The target is a hydrophobin from Puccinia graminis f. sp. tritici.

Target sequence: MNFAISLLAALLLAISAQSRGTPGTDPNKPFTCASDPSRPTGICIAKASQNEYYVHRADLETVYSCANQSIKNKPVTGTLCCFENYGGVNQPQPTSANALLTSCIAPDP

Starting binder: NNIENDPKIKEKYIDQITKILARKKKEGKISLKDIFGEDVDPDPDGPDEEEIRKMLKKMMNKNEKNTLRQIKVILILLGEPIPEEMEAALKADQ

This is the structural model for those sequences.
């Protein structure tokens, strides 16, 4: 019987879920976009479907934040630093994986 | 502090992402056109790993000082864990 293997797999999944802000993917962590001046714009992303993301500008006080936000009822799952004119400025926008990959980098470490 | 420019480290992560993309494509969880854009010319049975690797390298800006940060975006979008050694390399490189 492979019950021990199934229990181990379930335990590993629970450990992964417990690690919500895995390094570099914690959307609740404040972030900056200072190290690359060509990508100064902090962006929150939420996965809308297999290839579609919703994006909007991160809140900015002293640093960017996407903490505890949703976009069109999808939880924010990532933060990025993008080109200054990326995605416009005013409203949640749909975007593609390719557009994000060509326009953005991960936040300052 | 030139770990971001180390070709062995870049090649390691390119190989890892290539395998992830090939697996997710085979499972029907992604479309390579959605990742690489409209200029993708894939075989209908799917590009093999070597073709995916070439498309990935082409998409990555060779003069980009933020190569690992570009790779990290791919992992974030794919929902994949970020390796601890990649995070350490990014911090050491700043």

Every structure and outcome here is computed, reflecting how good an interface is predicted to be, with no experiment behind it.

## Round 1

We begin with the binder mutations D34N, N66I and Q94A, and get a predicted loss. Positions 34 and 94 keep their contacts with the target. But N66, in a loop, hydrogen-bonds to target D36 and rests against target I105, and isoleucine does neither. That makes N66I the likeliest cause, though it isn't tested alone. The starting design remains the parent, the best so far, on which we build.

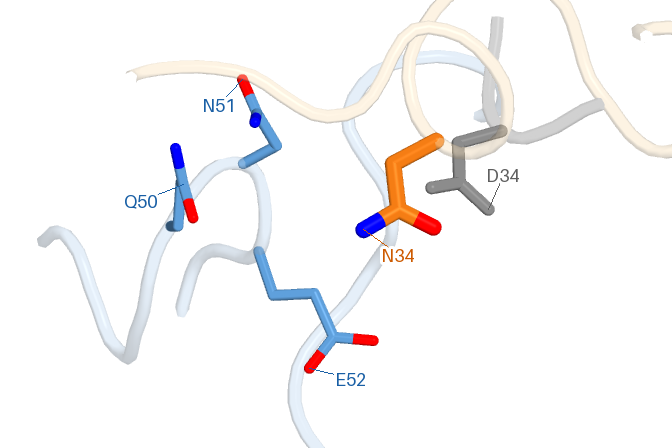
D34N near target Q50, N51 and E52, with the old side chain gray, the new one orange and target residues blue. Here and below, any dashes link polar atoms that lie close in one sampled model; only those that persist from model to model count as bonds in the text.

## Round 2

Next come A22L, N66H and I74L, and the calculation favors them. Histidine keeps the hydrogen bond to target D36 and now packs against it as well as I105, so a polar ring may suit this half-charged, half-greasy spot. L74, in helix 4, meets target L101 just as isoleucine did, and position 22 stays off the interface. We can't divide the credit, and all three enter the new parent.

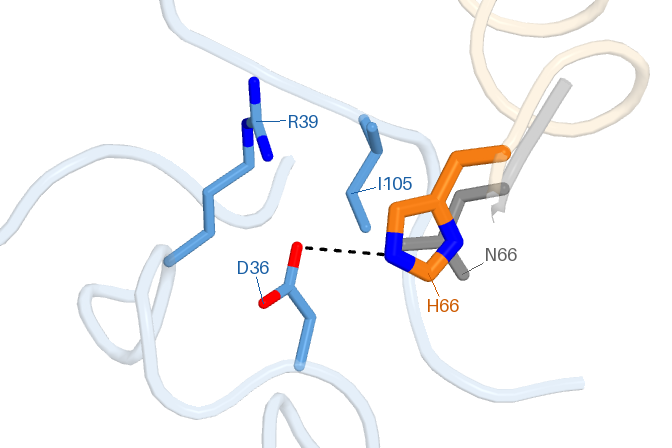
N66H beside target D36, R39 and I105.

## Round 3

With K58G, H66I and K72L, the design scores far below the parent. Again, isoleucine at 66 lets go of target D36 and I105. L72 still reaches target A106 but loses the lysine's contact with G24. Position 58 has no lasting contact with the target, although glycine could loosen helix 3. We keep the parent.

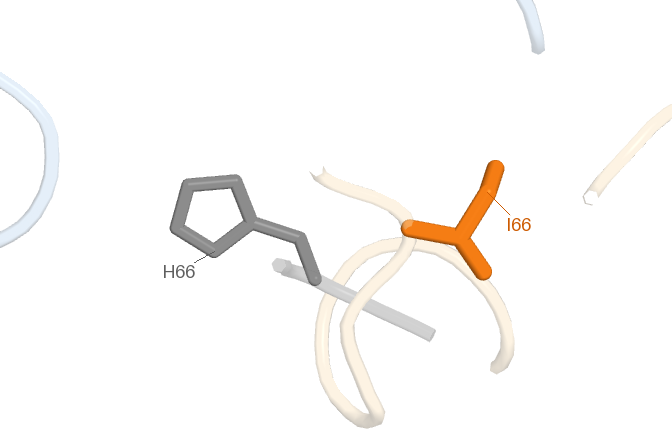
H66I, with the old binder laid onto the new pose and no target residue close enough to draw.

## Round 4

G28A, F36L and Q70D bring a large predicted loss. The variant can't be placed on the target with confidence, so we have only the old contacts to go on. G28 and F36 merely graze target Q50 and N98, respectively, while Q70 hydrogen-bonds to the backbone of target L101. A shorter, charged aspartate may fit poorly beside that leucine, or the other mutations may disturb the fold. None is kept.

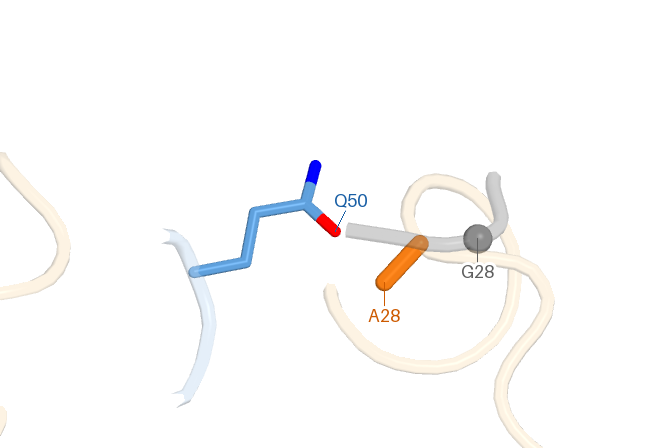
G28A near target Q50, with the variant laid onto the earlier design's pose.

## Round 5

The pair H66N and R69L is disfavored by the calculation. Asparagine at 66 now only brushes target S35 and D36. R69, in helix 4, hydrogen-bonds to target S35 and forms a salt bridge with D108. Leucine can do neither, though it keeps the packing on target I105 and A106 and the backbone hydrogen bond to A106. Weakening both neighboring sites at once may be the trouble. The parent stays.

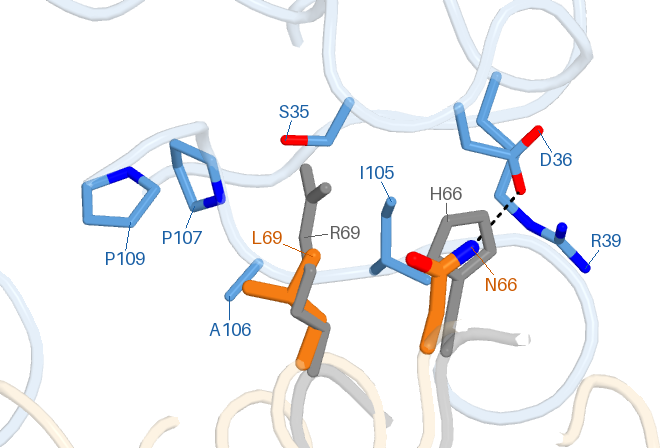
R69L and H66N among target S35, D36, R39, I105, A106, P107 and P109.

## Round 6

Now we try M59F and R69A, and the prediction hardly moves. Phenylalanine covers target L101 from helix 3, as methionine did. A69 holds on to target I105 and the backbone bond with A106, and binder K91 picks up target P109. The arginine's salt bridge thus looks dispensable, unless other changes compensate. Neither mutation is carried forward.

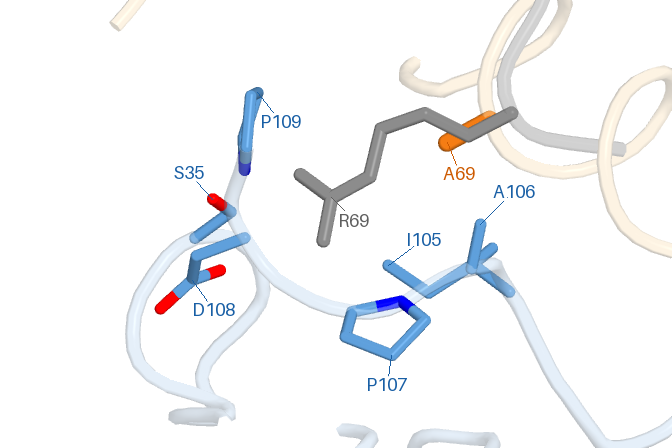
R69A beside target S35, I105, A106, P107, D108 and P109.

## Round 7

R69E, L77V and E87D leave the design about level with the parent. The pose shifts, however. E69 only skims target I105 and A106, and H66 loses its partners. V77 retains target Y53, A97 and L100 but no longer reaches L101, while position 87 stays marginal. New backbone hydrogen bonds, from binder K29 to target K47 and binder S31 to target Q50, may offset the losses. We stay with the parent.

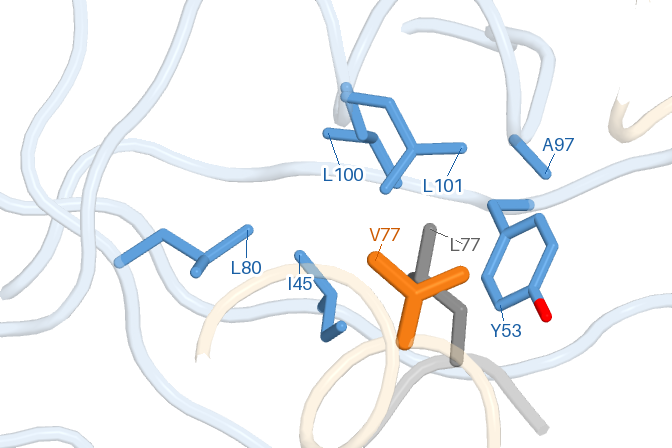
L77V among target I45, Y53, L80, A97, L100 and L101.

## Round 8

T67P and Q70L give a predicted gain. Position 70 trades a hydrogen bond to the backbone of target L101 for packing against that residue, plausibly a good use of a hydrophobic surface. P67 makes no lasting target contact, but proline could help set the start of helix 4. The gain comes even though H66 loses its hydrogen bond to target D36. Both mutations join the parent.

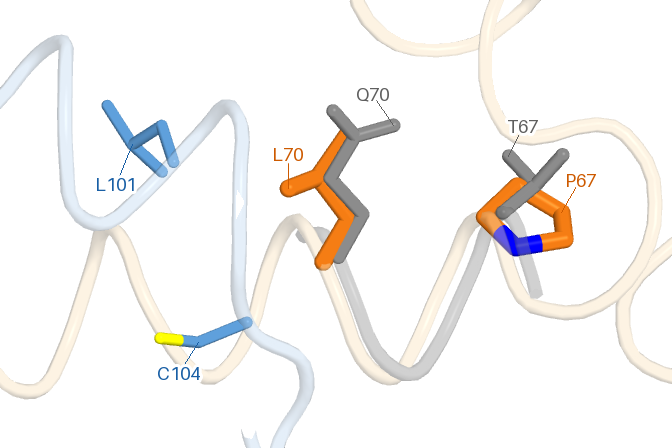
Q70L and T67P near target L101 and C104.

## Round 9

The calculation strongly disfavors I35V, F36I and L74H. In helix 2, the backbone hydrogen bond to target N98 passes from position 35 to 36, leaving V35 only loosely in touch. H74 still lies against target L101, but it puts a polar ring where leucine offered a hydrophobic match. Either disturbance could be responsible, and the parent is unchanged.

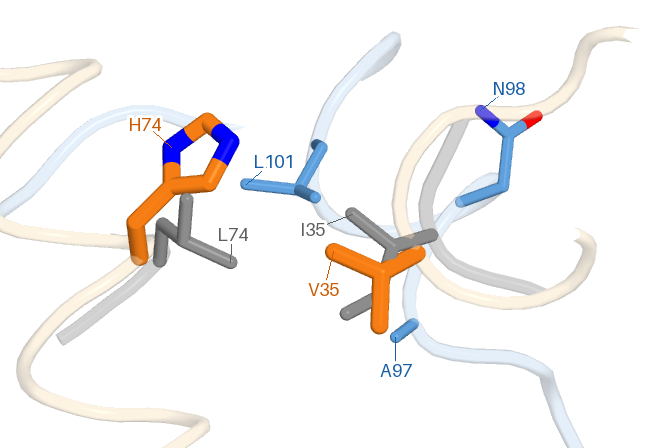
I35V and L74H near target A97, N98 and L101, with the old binder laid onto the new pose.

## Round 10

R53K and M55L make essentially no predicted difference. Both are conservative mutations in helix 3, with no persistent target contact before or after. Binder I82 slips off target G24 at no apparent cost. Neither mutation is retained here.

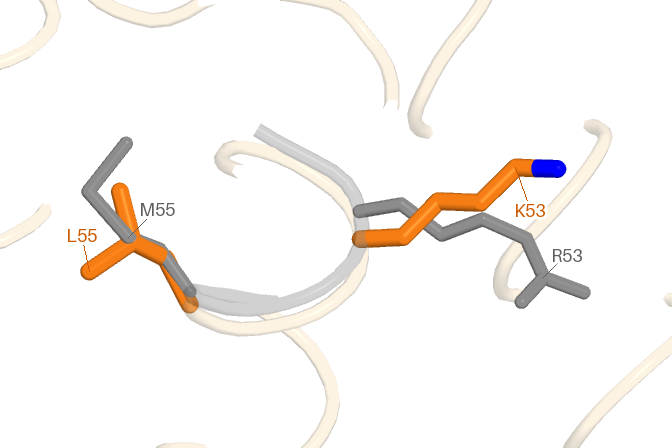
R53K and M55L, with no target residue close enough to draw.

## Round 11

After I30V, L90F and Q94L, the design scores below the parent. Position 30 still grazes target Q50, and F90 sits on target P109 as leucine did. The clearest change is at the binder's last residue: Q94 packs against target P109 and hydrogen-bonds to its backbone, whereas leucine drifts away. That may contribute to the loss. The parent stands.

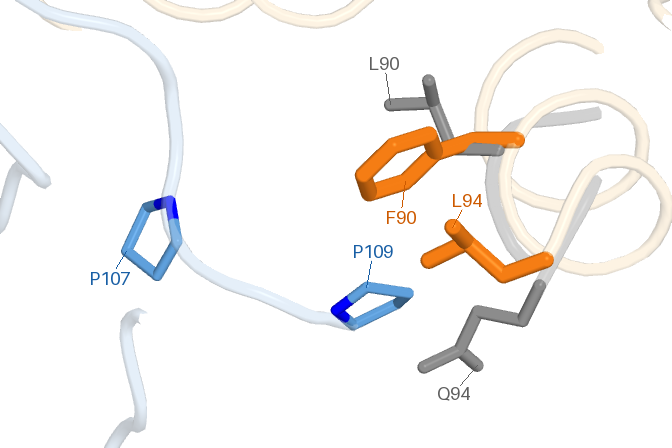
L90F and Q94L beside target P107 and P109.

## Round 12

For N63D, H66I and E87L, the predicted loss is large. All three positions end up out of steady contact, including H66's packing on target D36 and I105. The pose shifts, and R69 loses its hydrogen bond to target S35 and its backbone pairing with A106. New contacts from binder S31 and D34 evidently don't make up for this. Isoleucine at 66 is again a suspect, again in company, and we discard the set.

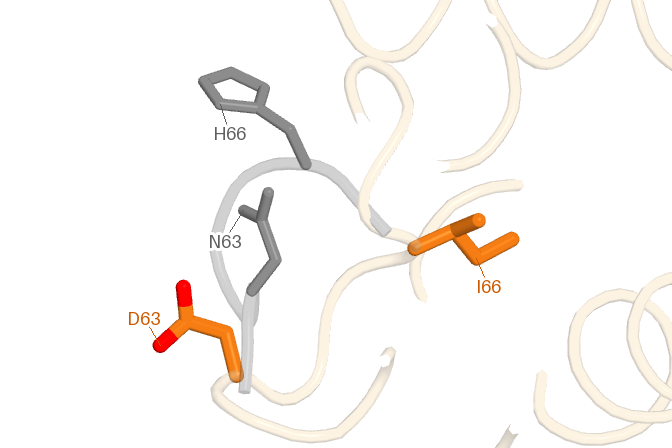
H66I and N63D, with the old binder laid onto the new pose and no target residue close enough to draw.

## Round 13

Y13F, M55L and I71M score above the parent. None has a steady target contact, before or after, so direct interactions don't explain the gain. Perhaps they adjust how the binder's helices pack. Elsewhere, binder I30 gains a backbone hydrogen bond to target Q50, E64 forms a salt bridge with target R39, and V73 reaches target A106, while D34 loses a hydrogen bond to target N51. This becomes the parent.

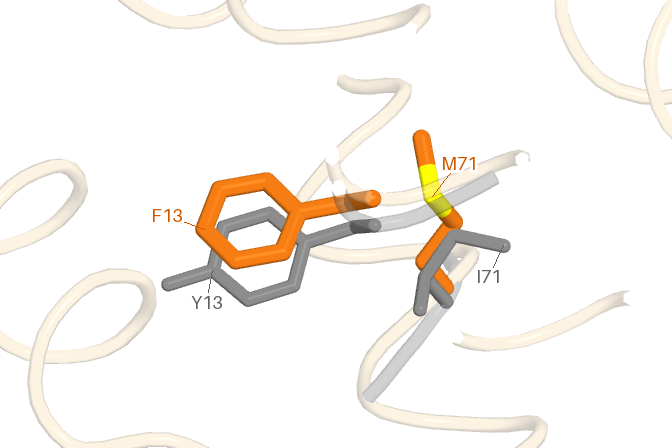
Y13F and I71M, with no target residue close enough to draw.

## Round 14

I30V, V73L and L77F produce a predicted loss. The larger side chains in helix 4 do find new partners: L73 reaches target C104 while giving up A106, and F77 adds target I45. Meanwhile, position 30 loses its backbone hydrogen bond to target Q50. The extra bulk may crowd a patch that is already well filled, or the loosened loop may be to blame. We keep the parent.

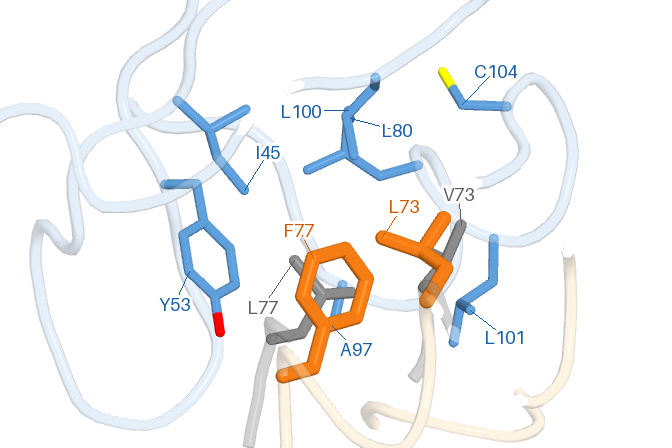
L77F and V73L among target I45, Y53, L80, A97, L100, L101 and C104.

## Round 15

With S31K, L70Q and L74I, the calculation finds little to choose between variant and parent. Position 31 loses its backbone hydrogen bond to target N51, though binder D34 regains a hydrogen bond there. Q70 bonds to the backbone of target L101 again, and I74 packs on that leucine. Undoing two earlier mutations at no net cost cautions us against crediting either for its round's gain. The parent is retained.

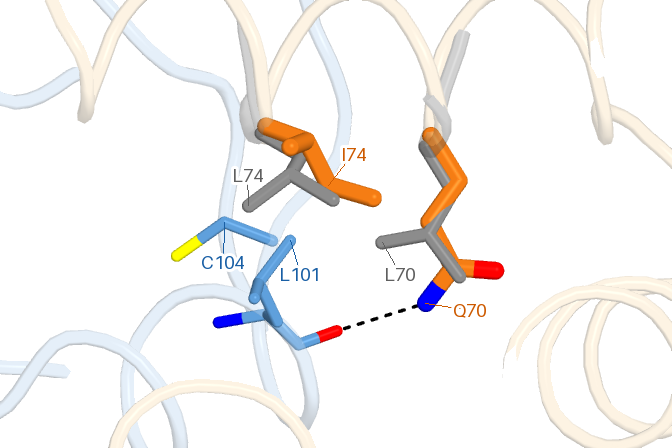
L70Q and L74I beside target L101 and C104.

## Round 16

K65Y, L74K and I82V are heavily disfavored by the calculation. No reliable placement on the target emerges. In the parent, K65 has no lasting contact, I82 rests on target G24, and L74 lies against target L101. A charge on that hydrophobic surface is a plausible cause, in keeping with the histidine in round 9, though neither is isolated. These mutations are dropped.

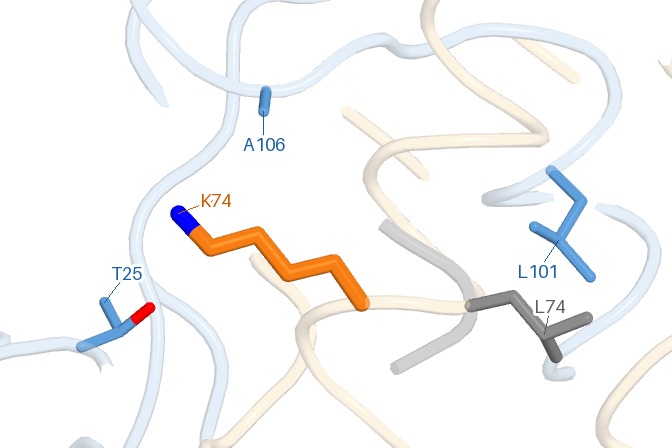
L74K near target T25, L101 and A106, with the variant laid onto the earlier design's pose.

## What the predictions favor

The best design comes from round 13 and carries Y13F, A22L, M55L, N66H, T67P, Q70L, I71M and I74L. It scores far above the start, with a confidently predicted interface.

Final binder: NNIENDPKIKEKFIDQITKILLRKKKEGKISLKDIFGEDVDPDPDGPDEEEIRKLLKKMMNKNEKHPLRLMKVLLILLGEPIPEEMEAALKADQ

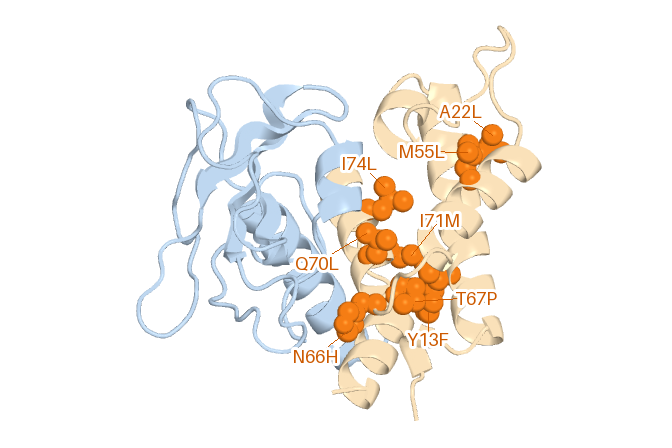
The final complex, with the target pale blue, the binder pale orange and side chains that differ from the start as orange spheres.

So what does this target want? The predictions favor hydrophobic cover for target L101, supplied by binder M59, L70, V73, L74 and L77, with V73 extending to target L80 and I105, and L77 to target Y53, A97 and L100. Leucine or isoleucine serves at 74, and leucine or glutamine at 70.

Around that core, the favored design has histidine at 66 against target D36 and I105, and Q94 capping target P109. Binder residues 29 to 31, 34 and 35 use their backbones to hydrogen-bond with target Q50, N51 and N98. Binder E64 and R69 pair with target R39 and D108, although the arginine appears replaceable in some settings.

The calculations argue against isoleucine at 66, aspartate at 70, polar or charged side chains at 74, and enlarging 73 and 77 together. Each was tried alongside other mutations, so these remain inferences.